Client: The target is a BolA family transcriptional regulator from Pseudomonadota.

Target sequence: MIDPEQIKGWIAESLACDHVQVDGDGHHFEAVIVSPAFRGKSRVQQHQLVYAALGERMRADIHALSMKTFTPEDWQQAGRG

Starting antibody Fv: VH: QVQLVQSGAEVKKPGSSVKVSCKASGGTFSMNLISWVRQAPGQGLEWMGWIVPIWDLTNYAQKFQGRVIITADESSNTAYMELNSLKSEDTAVYYCAKKVHLDEYSSGKTKSFSDFIWGQGTMVTVSS VL: DIVLTQTPLSLPVSLGDQASISCRSSQSVVTSNGNTFFHWYLQKPGQSPKLLIYKVSNRVSGVPDRFSGSGSGTDFTLKISRVEAEDLGVYFCSQLTHSPMYTFGAGTKLELK

Folding the sequences together gives this model.
């Protein structure tokens, strides 16, 4: 059973993020990720970058992960900044 | 153990194109990010772009935008970098590098970081 | 784009000397949450680069403690307290903080006098 803090750590080590939050109950995880790497990318491509940041851990250790991805600009616009 | 094996050295004329291959052996690319980096003789490393092969997701350095095309064939575990409109300044060793994630244990704690597995490099010489 | 400027470009030493290599970034390489994805590599002749120091000051397992990294913001330093023959080669700084791009310095050649 994977701790949400472990998932947060894996993302933050591989992807330069302004903000990462991961919550979950051990079966389903939800993440909010803010990164300048998302600029110029579609929502699908932003999610693919997060999957790539997790790499083999996405297949081996993480079963169900949903996410919301933001550029720093979009995050500030949403009043979260 | 995963190895990256690149295609052989090439000699090209100005204005032509080169396509360098990078094959994963002993494993697959999967979701891993594959970078292309070059090194001109006696010079430093210059990042060109990367691809995530499973989704053909790419990003290119501004300097190479419009001249470089990075592709992958997941079925053959091979990535490609094509550089067009070659100039003498493009003479360099071209490397592919697979991003990997590592854990180290120190003082009872796990530290995670990223590193690269590098291909052997491909010398491309552009001369008239 | 971020530029990493290394000094010196060539550093001739005798074995046993201290060596100090500087890398300066044109912009801060610290994320808003305080992370600094700034690394040092060593490339020996005929080899690909190898990671020595990650995130400013962390030695990769197996790297001798004579290597140390320091710095913050825009200014970073790699020090070798007593140079050994196996330390000769080209040292590169790099950053990933301004993802998705990687930036490398031009390199510092550590060589015998």
């Amino acid at each position: 059973m994977i701790d949400p803090e472990q998932i947060k750590g894996w993302i933050a080590e591989s992807l330069a993020c302004d903000h990462v939050q991961v919550d979950g109950d051990g079966h389903h995880f939800e993440a909010v990720i803010v990164s300048p790497a998302f600029r110029g990318k579609s929502r699908v491509q932003q999610h693919q970058l997060v999957y790539a940041a997790l790499g083999e851990r996405m297949r081996a250790d993480i079963h169900a992960l949903s996410m919301k991805t933001f550029t720093p600009e979009d995050w500030q616009q949403a009043g979260r900044g | 153990q995963v190895q990256l094996v690149q295609s052989g050295a090439e000699v090209k004329k100005p204005g032509s194109s080169v396509k360098v291959s990078c094959k994963a052996s002993g494993g697959t690319f999967s979701m891993n990010l594959i970078s292309w980096v070059r090194q001109a003789p006696g010079q430093g490393l210059e990042w060109m772009g990367w691809i995530v092969p499973i989704w053909d997701l790419t990003n290119y350095a501004q300097k190479f935008q419009g001249r470089v095309i990075i592709t992958a064939d997941e079925s053959s575990n091979t990535a490609y970098m094509e550089l067009n409109s070659l100039k003498s300044e493009d003479t360099a060793v071209y490397y592919c590098a697979k991003k990997v994630h590592l854990d180290e244990y120190s003082s009872g704690k796990t530290k995670s970081f990223s590193d690269f597995i590098w291909g052997q490099g491909t010398m491309v010489t552009v001369s008239s | 784009d971020i530029v990493l400027t290394q000094t010196p470009l060539s550093l001739p030493v005798s074995l046993g000397d201290q060596a100090s290599i500087s890398c300066r970034s044109s912009q801060s390489v610290v994320t808003s949450n305080g992370n600094t994805f700034f690394h040092w590599y060593l490339q020996k002749p005929g080899q690909s680069p190898k990671l020595l120091i990650y995130k400013v000051s962390n030695r990769v397992s197996g790297v001798p403690d004579r290597f140390s990294g320091s710095g913050s913001g825009t200014d970073f330093t790699l020090k070798i307290s007593r140079v050994e023959a196996e330390d000769l080669g080209v040292y590169f700084c790099s950053q990933l903080t301004h993802s998705p791009m990687y930036t490398f310095g031009a390199g510092t050649k550590l060589e015998l006098k």

Consultant: Every structure and binding effect described here comes from computational prediction, not laboratory measurement.

Client: Numbering each chain sequentially, assess whether the mutant with glutamine in place of heavy Leu57 is predicted to gain or lose affinity.

Consultant: It is predicted to lose affinity. This CDR-H2 leucine rests against Gln45 and Leu49 on a target helix. The mutant has no reliable modelled placement, so a loss of nonpolar contact is only a guess. Leucine stays.

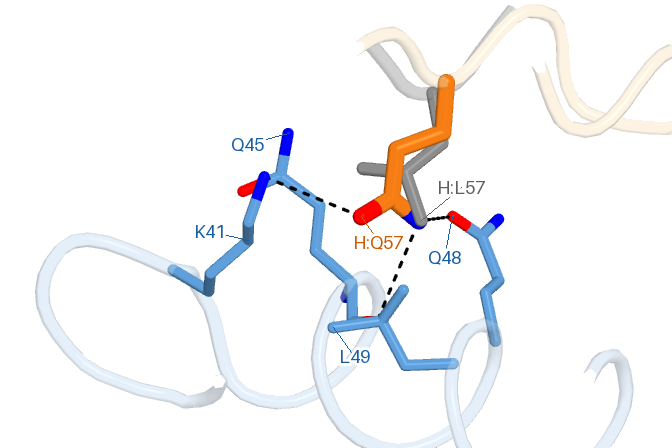
Glutamine (new, orange) in place of heavy Leu57 (old, gray), with target Lys41, Gln45, Gln48 and Leu49 in blue. In every panel, a dashed line is a polar contact in that particular model; the description keeps to bonds found in a majority of the models.

Client: So if I introduce alanine in place of light Ser32, does binding go down?

Consultant: No, it is predicted to hold about steady. The CDR-L1 serine only grazes target Asp18, and alanine makes no lasting contact, so the hydroxyl seems to contribute little. The substitution is not kept.

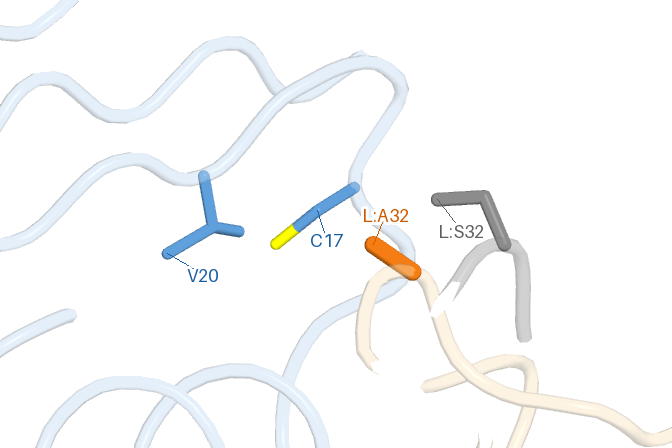
Alanine in place of light Ser32, with the old binder overlaid on the new pose and target Cys17 and Val20 shown.

Client: If the parent sequence acquires glycine in place of light Ser32, which direction would binding move?

Consultant: Upward, as modelled. The glycine backbone hydrogen-bonds to target Asp18. Neighboring light Thr31 gains contact with target Ala16 and a hydrogen bond to the target's Cys17 backbone, while heavy His101 settles against target Ala53. Since alanine brings no benefit, glycine's backbone freedom may be what lets the loop fit. It joins the parent sequence.

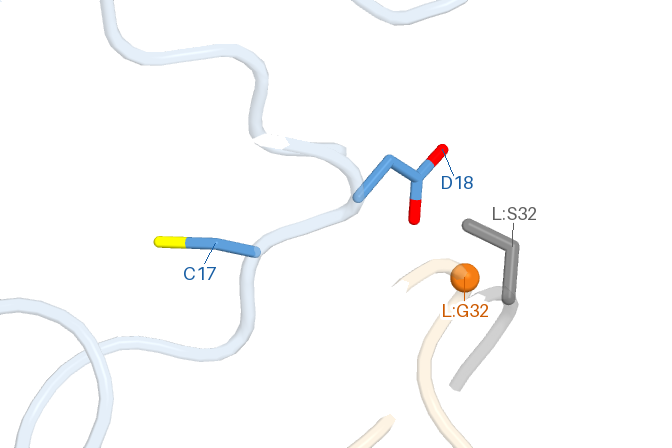
Glycine in place of light Ser32, with target Cys17 and Asp18.

Client: Tell me whether glutamine in place of heavy Leu57 affects binding in this new background.

Consultant: It seems to: predicted binding weakens. Glutamine retains leucine's contacts with target Gln45 and Leu49, and adds hydrogen bonds to target Lys41, Gln48 and the Gln45 backbone. These may not repay the cost of stripping water from an amide, so leucine remains.

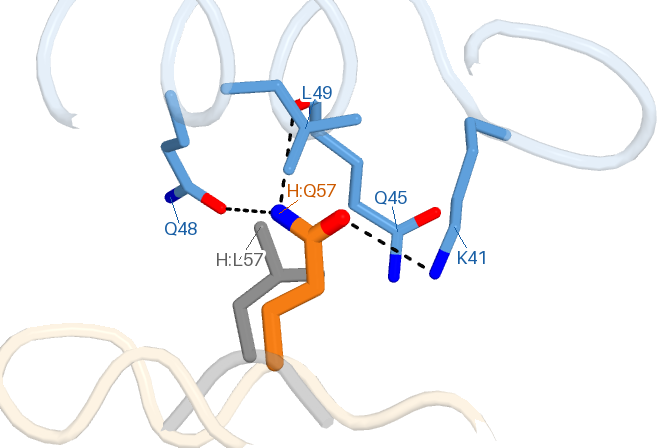
Glutamine in place of heavy Leu57, with target Lys41, Gln45, Gln48 and Leu49.

Client: Is arginine in place of heavy Ser114 predicted to raise or lower affinity?

Consultant: It is predicted to lower it. The CDR-H3 serine brushes target Glu13 and Ser14, whereas arginine lies against that Ser14 and hydrogen-bonds to its backbone. Further contacts appear elsewhere with target Lys41 and Asp18, so the contacts don't explain the loss. Serine stays.

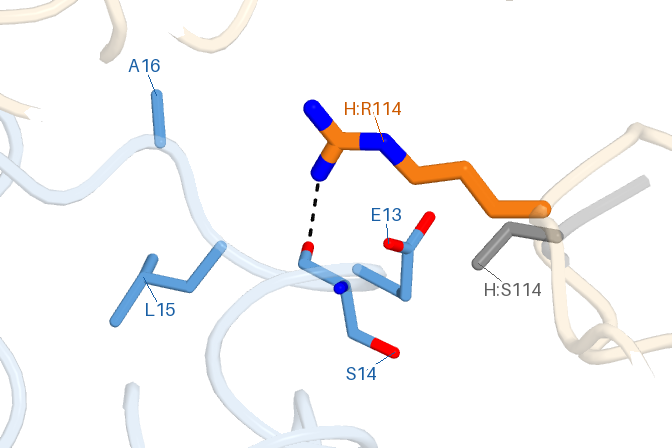
Arginine in place of heavy Ser114, with target Glu13, Ser14, Leu15 and Ala16.

Client: If I introduce arginine in place of light Pro100, does binding go down?

Consultant: Yes, it is predicted to drop sharply, and proline is retained. In CDR-L3, proline sits against target Ala37. A long, charged side chain may suit that small nonpolar residue poorly, or the loop may need proline's rigidity, but the mutant's placement is too uncertain to tell.

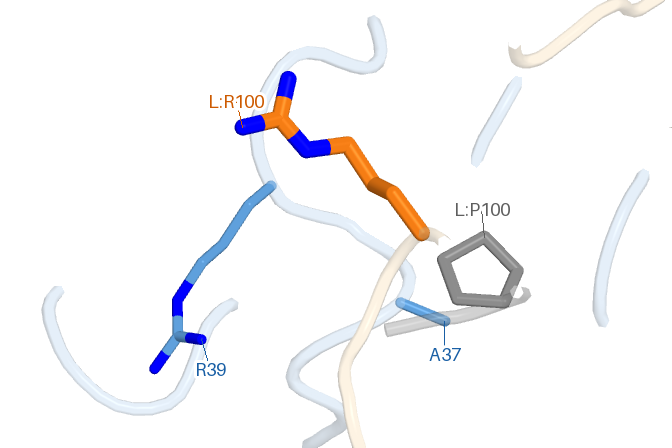
Arginine in place of light Pro100, with target Ala37 and Arg39.

Client: Suppose the parent sequence acquires tyrosine in place of heavy Phe113. Where would binding move?

Consultant: Probably nowhere; the prediction stays flat. Neither ring at this CDR-H3 position consistently reaches the target, leaving the added hydroxyl without a partner there. Heavy His101 loses its packing against target Ala53 at no evident cost. Phenylalanine stays.

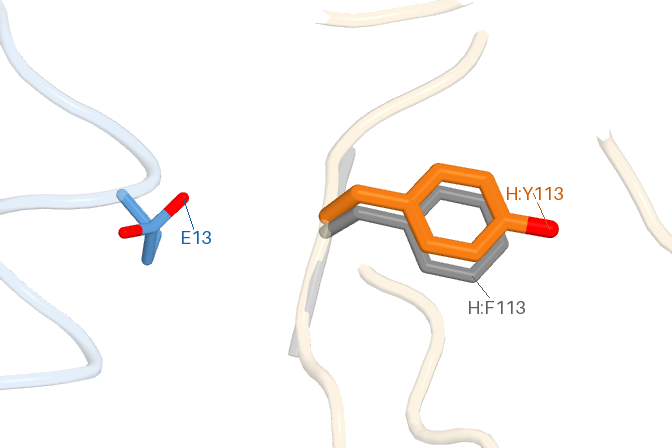
Tyrosine in place of heavy Phe113, with target Glu13.

Client: Tell me whether aspartate in place of heavy Ser112 affects binding.

Consultant: It seems to: modelled binding weakens greatly, so serine remains. This CDR-H3 serine lies against target Glu13, where aspartate would bring like charges together. Repulsion is plausible, though there is no dependable structure of the mutant complex to support it.

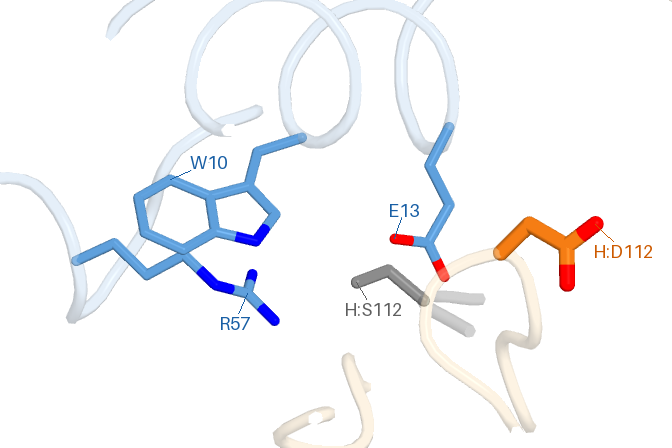
Aspartate in place of heavy Ser112, with target Trp10, Glu13 and Arg57.

Client: Assess whether the mutant with histidine in place of heavy Thr58 is expected to gain or lose affinity.

Consultant: Likely neither; predicted affinity holds. The threonine backbone in CDR-H2 hydrogen-bonds to target Lys41. Histidine only skims that lysine, but heavy Leu57 gains contact with target Gln48, perhaps compensating. The parent sequence is unchanged.

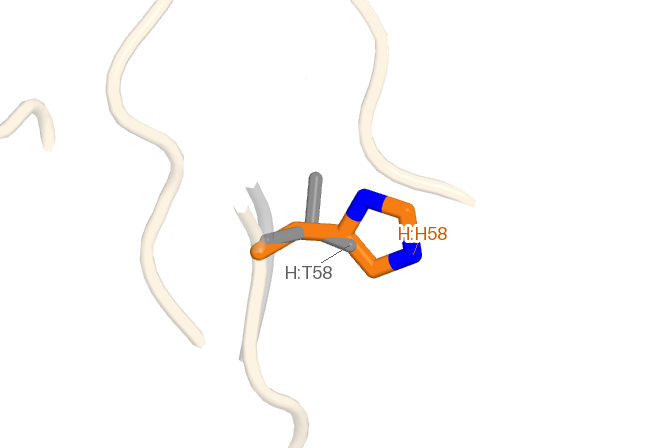
Histidine in place of heavy Thr58, with no target residue near enough to draw.

Client: So if I introduce leucine in place of heavy His101, does binding go down?

Consultant: No, it is predicted to go up. Histidine in CDR-H3 touches target Ala53 and hydrogen-bonds to its backbone. Leucine instead nestles among target Trp10, Glu13, Ser14 and Arg57, with its own backbone bonding to that arginine. The tryptophan ring and the arginine's hydrocarbon stem plausibly favor a nonpolar neighbor. Hydrogen bonds also form from heavy Asn59 to target Lys41 and from heavy Ser114 to the target's Glu13 backbone. Leucine is carried forward.

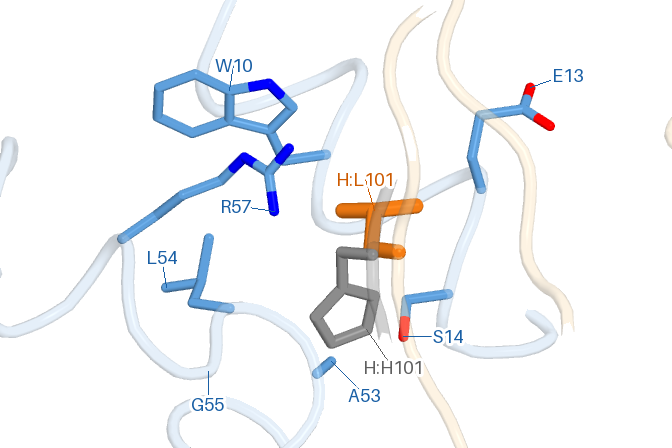
Leucine in place of heavy His101, with target Trp10, Glu13, Ser14, Ala53 and Arg57.

Client: With tyrosine in place of heavy Met31, which direction would binding move?

Consultant: Upward, by the prediction. Methionine in CDR-H1 contacts target Tyr51 and Met58. Tyrosine spreads across target Gly55, Met58 and Arg59, and adjacent heavy Ser30 now meets target Glu56. A flat ring may cover the surface beside a glycine better than a flexible chain does. Tyrosine enters the parent sequence.

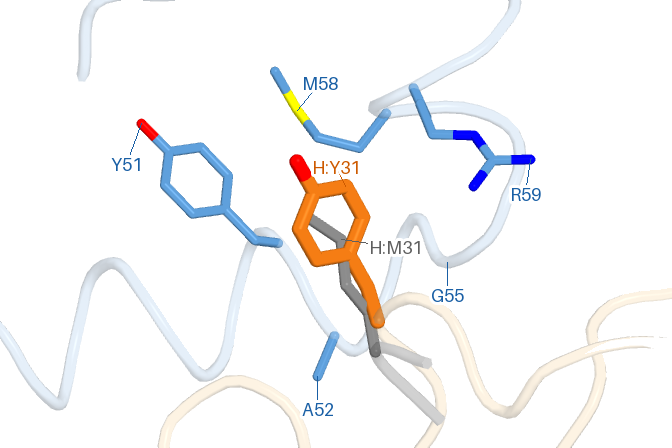
Tyrosine in place of heavy Met31, with target Tyr51, Gly55, Met58 and Arg59.

Client: Does asparagine in place of light Phe37 affect binding?

Consultant: It seems to: computed binding weakens. The CDR-L1 ring covers target Glu13 and Ala16, while the smaller, polar asparagine hardly reaches the glutamate. Light Gly32 and heavy Asn59 lose their hydrogen bonds to the target, and heavy Ser30 loses its contact, suggesting that the ring helps seat the wider interface. Phenylalanine is kept.

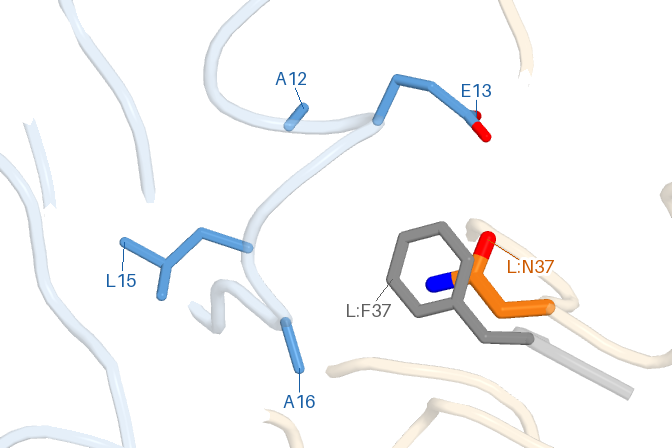
Asparagine in place of light Phe37, with target Ala12, Glu13, Leu15 and Ala16.

Client: Is the mutant with aspartate in place of heavy Tyr31 expected to gain or lose affinity?

Consultant: It is expected to lose affinity. Aspartate forms a salt bridge with target Arg59 but gives up the ring's packing over target Gly55, Met58 and Arg59. Heavy Ser30 also parts from target Glu56. The charge pair apparently cannot replace that coverage, and tyrosine stays.

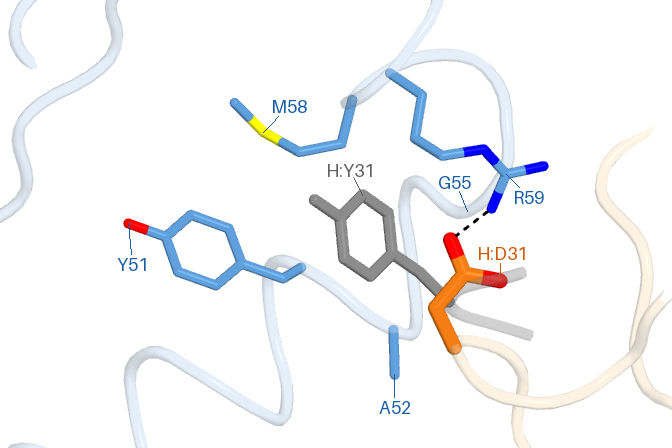
Aspartate in place of heavy Tyr31, with target Gly55, Met58 and Arg59.

Client: If I put serine in place of heavy Trp55, does binding go down?

Consultant: Yes, predicted binding drops. The CDR-H2 tryptophan leans on Gln48 and Tyr51 of the target helix. Serine touches and hydrogen-bonds to the glutamine but loses the tyrosine, which suggests that the aromatic contact matters. Heavy Ser30 and Asn59 lose their target contacts too. Serine is not adopted.

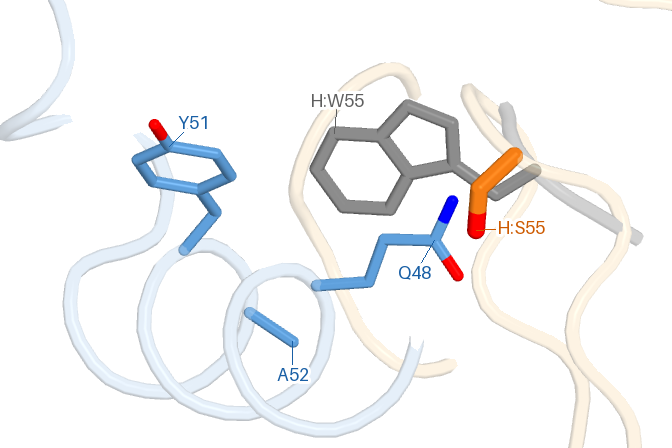
Serine in place of heavy Trp55, with target Gln48, Tyr51 and Ala52.

Client: If the parent sequence takes histidine in place of heavy Leu101, which way would binding move?

Consultant: Downward, according to the prediction. This reversal trades leucine's contacts with target Trp10 and Arg57 for contact with target Ala53 and hydrogen bonds to the target's Ala52 and Ala53 backbone. Heavy Ser30 and Ser114 also lose contacts. That agrees with the earlier predicted gain, so leucine remains.

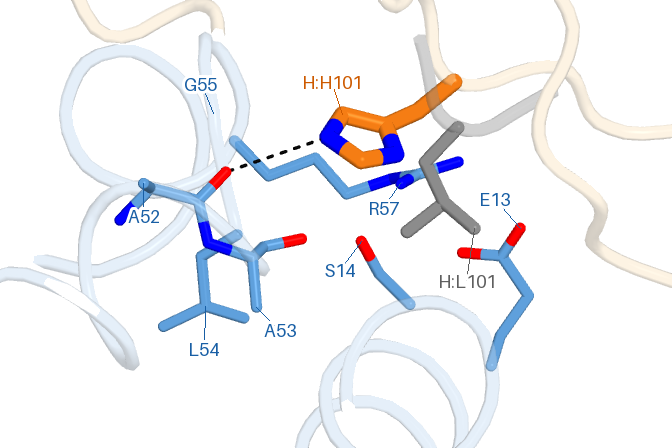
Histidine in place of heavy Leu101, with target Ala52, Ala53 and Arg57.

Client: Tell me whether glycine in place of heavy Leu101 affects binding.

Consultant: It seems to: predicted binding weakens severely. Glycine has no stable hold on target Trp10, Arg57 or anything else. Heavy Leu102 picks up the tryptophan, and heavy Tyr31 shifts from target Met58 to Glu56, among other rearrangements. These apparently cannot make up for the missing side chain, and the loop may also be looser. Leucine stays.

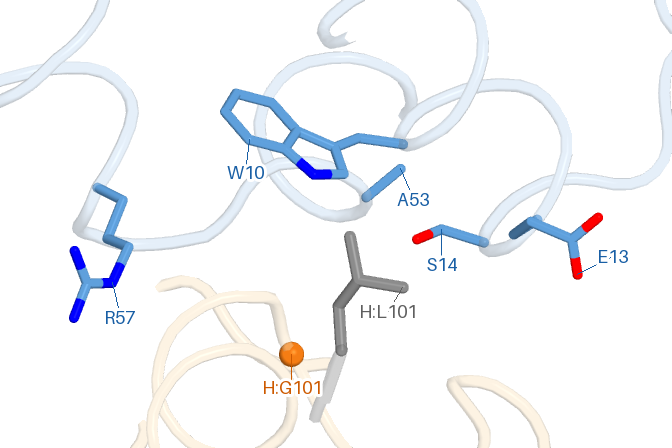
Glycine in place of heavy Leu101, with target Trp10, Glu13, Ser14 and Arg57.

Client: Assess whether phenylalanine in place of heavy Trp55 is predicted to raise or lower affinity.

Consultant: It is predicted to raise it. Both rings lie against target Gln48 and Tyr51, so the contacts alone don't explain the gain. Taken with the serine mutant, it suggests that the site favors an aromatic ring and accommodates the smaller one more comfortably. Phenylalanine is carried forward.

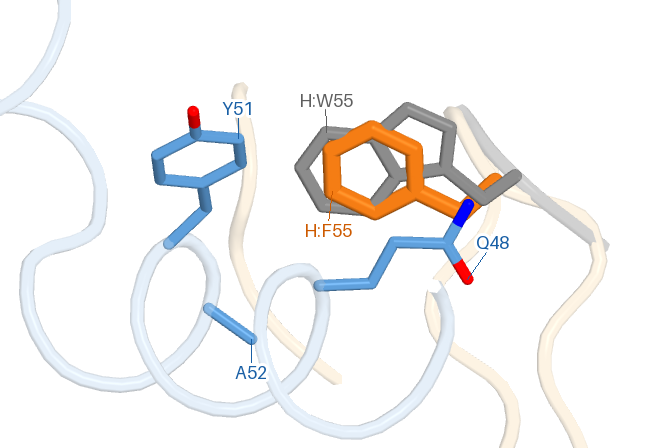
Phenylalanine in place of heavy Trp55, with target Gln48, Tyr51 and Ala52.

Client: So if I introduce arginine in place of heavy Tyr31, does binding go down?

Consultant: Yes, it is expected to drop. In the current parent sequence, tyrosine covers target Tyr51, Gly55 and Met58. Arginine makes only glancing contact with target Ala52, Gly55 and Met58, while heavy Ser30 and Asn32 both let go of target Glu56. With either charge faring worse than tyrosine, broad packing seems to be what counts here. Tyrosine is retained.

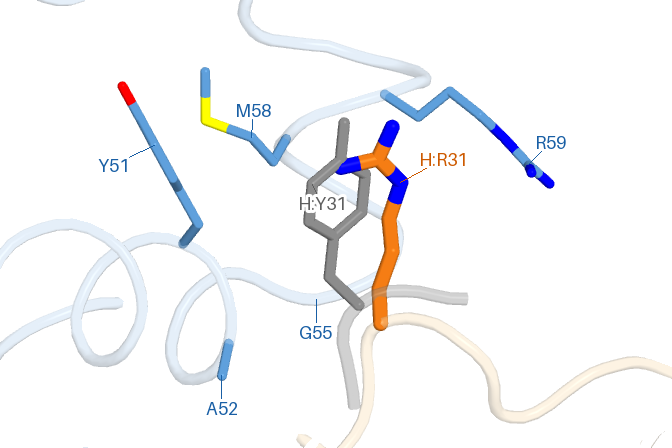
Arginine in place of heavy Tyr31, with target Tyr51, Ala52, Gly55 and Met58.

Client: Which design comes out best overall?

Consultant: The one with glycine in place of light Ser32, leucine in place of heavy His101, tyrosine in place of heavy Met31 and phenylalanine in place of heavy Trp55. It is predicted to bind far better than the starting antibody, and its interface is modelled with confidence.

Its sequence: VH: QVQLVQSGAEVKKPGSSVKVSCKASGGTFSYNLISWVRQAPGQGLEWMGWIVPIFDLTNYAQKFQGRVIITADESSNTAYMELNSLKSEDTAVYYCAKKVLLDEYSSGKTKSFSDFIWGQGTMVTVSS VL: DIVLTQTPLSLPVSLGDQASISCRSSQSVVTGNGNTFFHWYLQKPGQSPKLLIYKVSNRVSGVPDRFSGSGSGTDFTLKISRVEAEDLGVYFCSQLTHSPMYTFGAGTKLELK

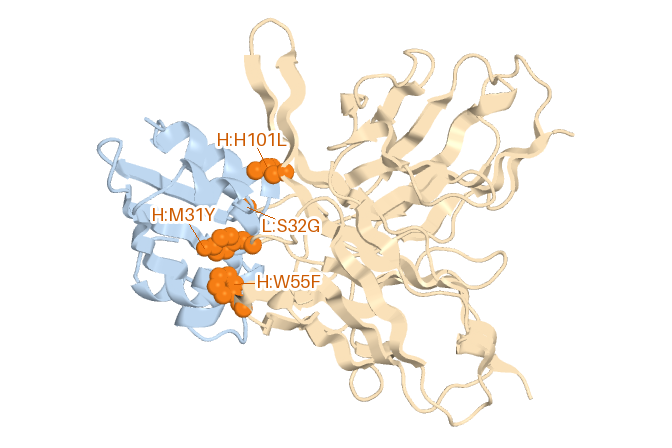
The whole final complex, with the target pale blue, the binder pale orange and side chains that differ from the start as orange spheres.

Client: What does this target want from a binder?

Consultant: The predictions favor well-fitted nonpolar and aromatic side chains against its helices. That means leucine at heavy 101 against target Trp10 and Arg57, tyrosine at heavy 31 over target Tyr51, Gly55 and Met58, phenylalanine at heavy 55 beside target Gln48 and Tyr51, and leucine at heavy 57 on target Gln45 and Leu49.

In the light chain, they favor glycine at 32 for a backbone approach to target Asp18, phenylalanine at 37 over target Glu13 and Ala16, and proline over arginine at 100. Modelled salt bridges join heavy Lys98 to target Glu56, heavy Asp103 to target Arg57 and light Lys55 to target Glu13, though no mutant tests their value.

They disfavor aspartate at heavy 112 near target Glu13, arginine at heavy 114, and small, polar or charged replacements at the main packing positions. At those positions, even mutants that add a hydrogen bond or salt bridge are predicted to bind more weakly.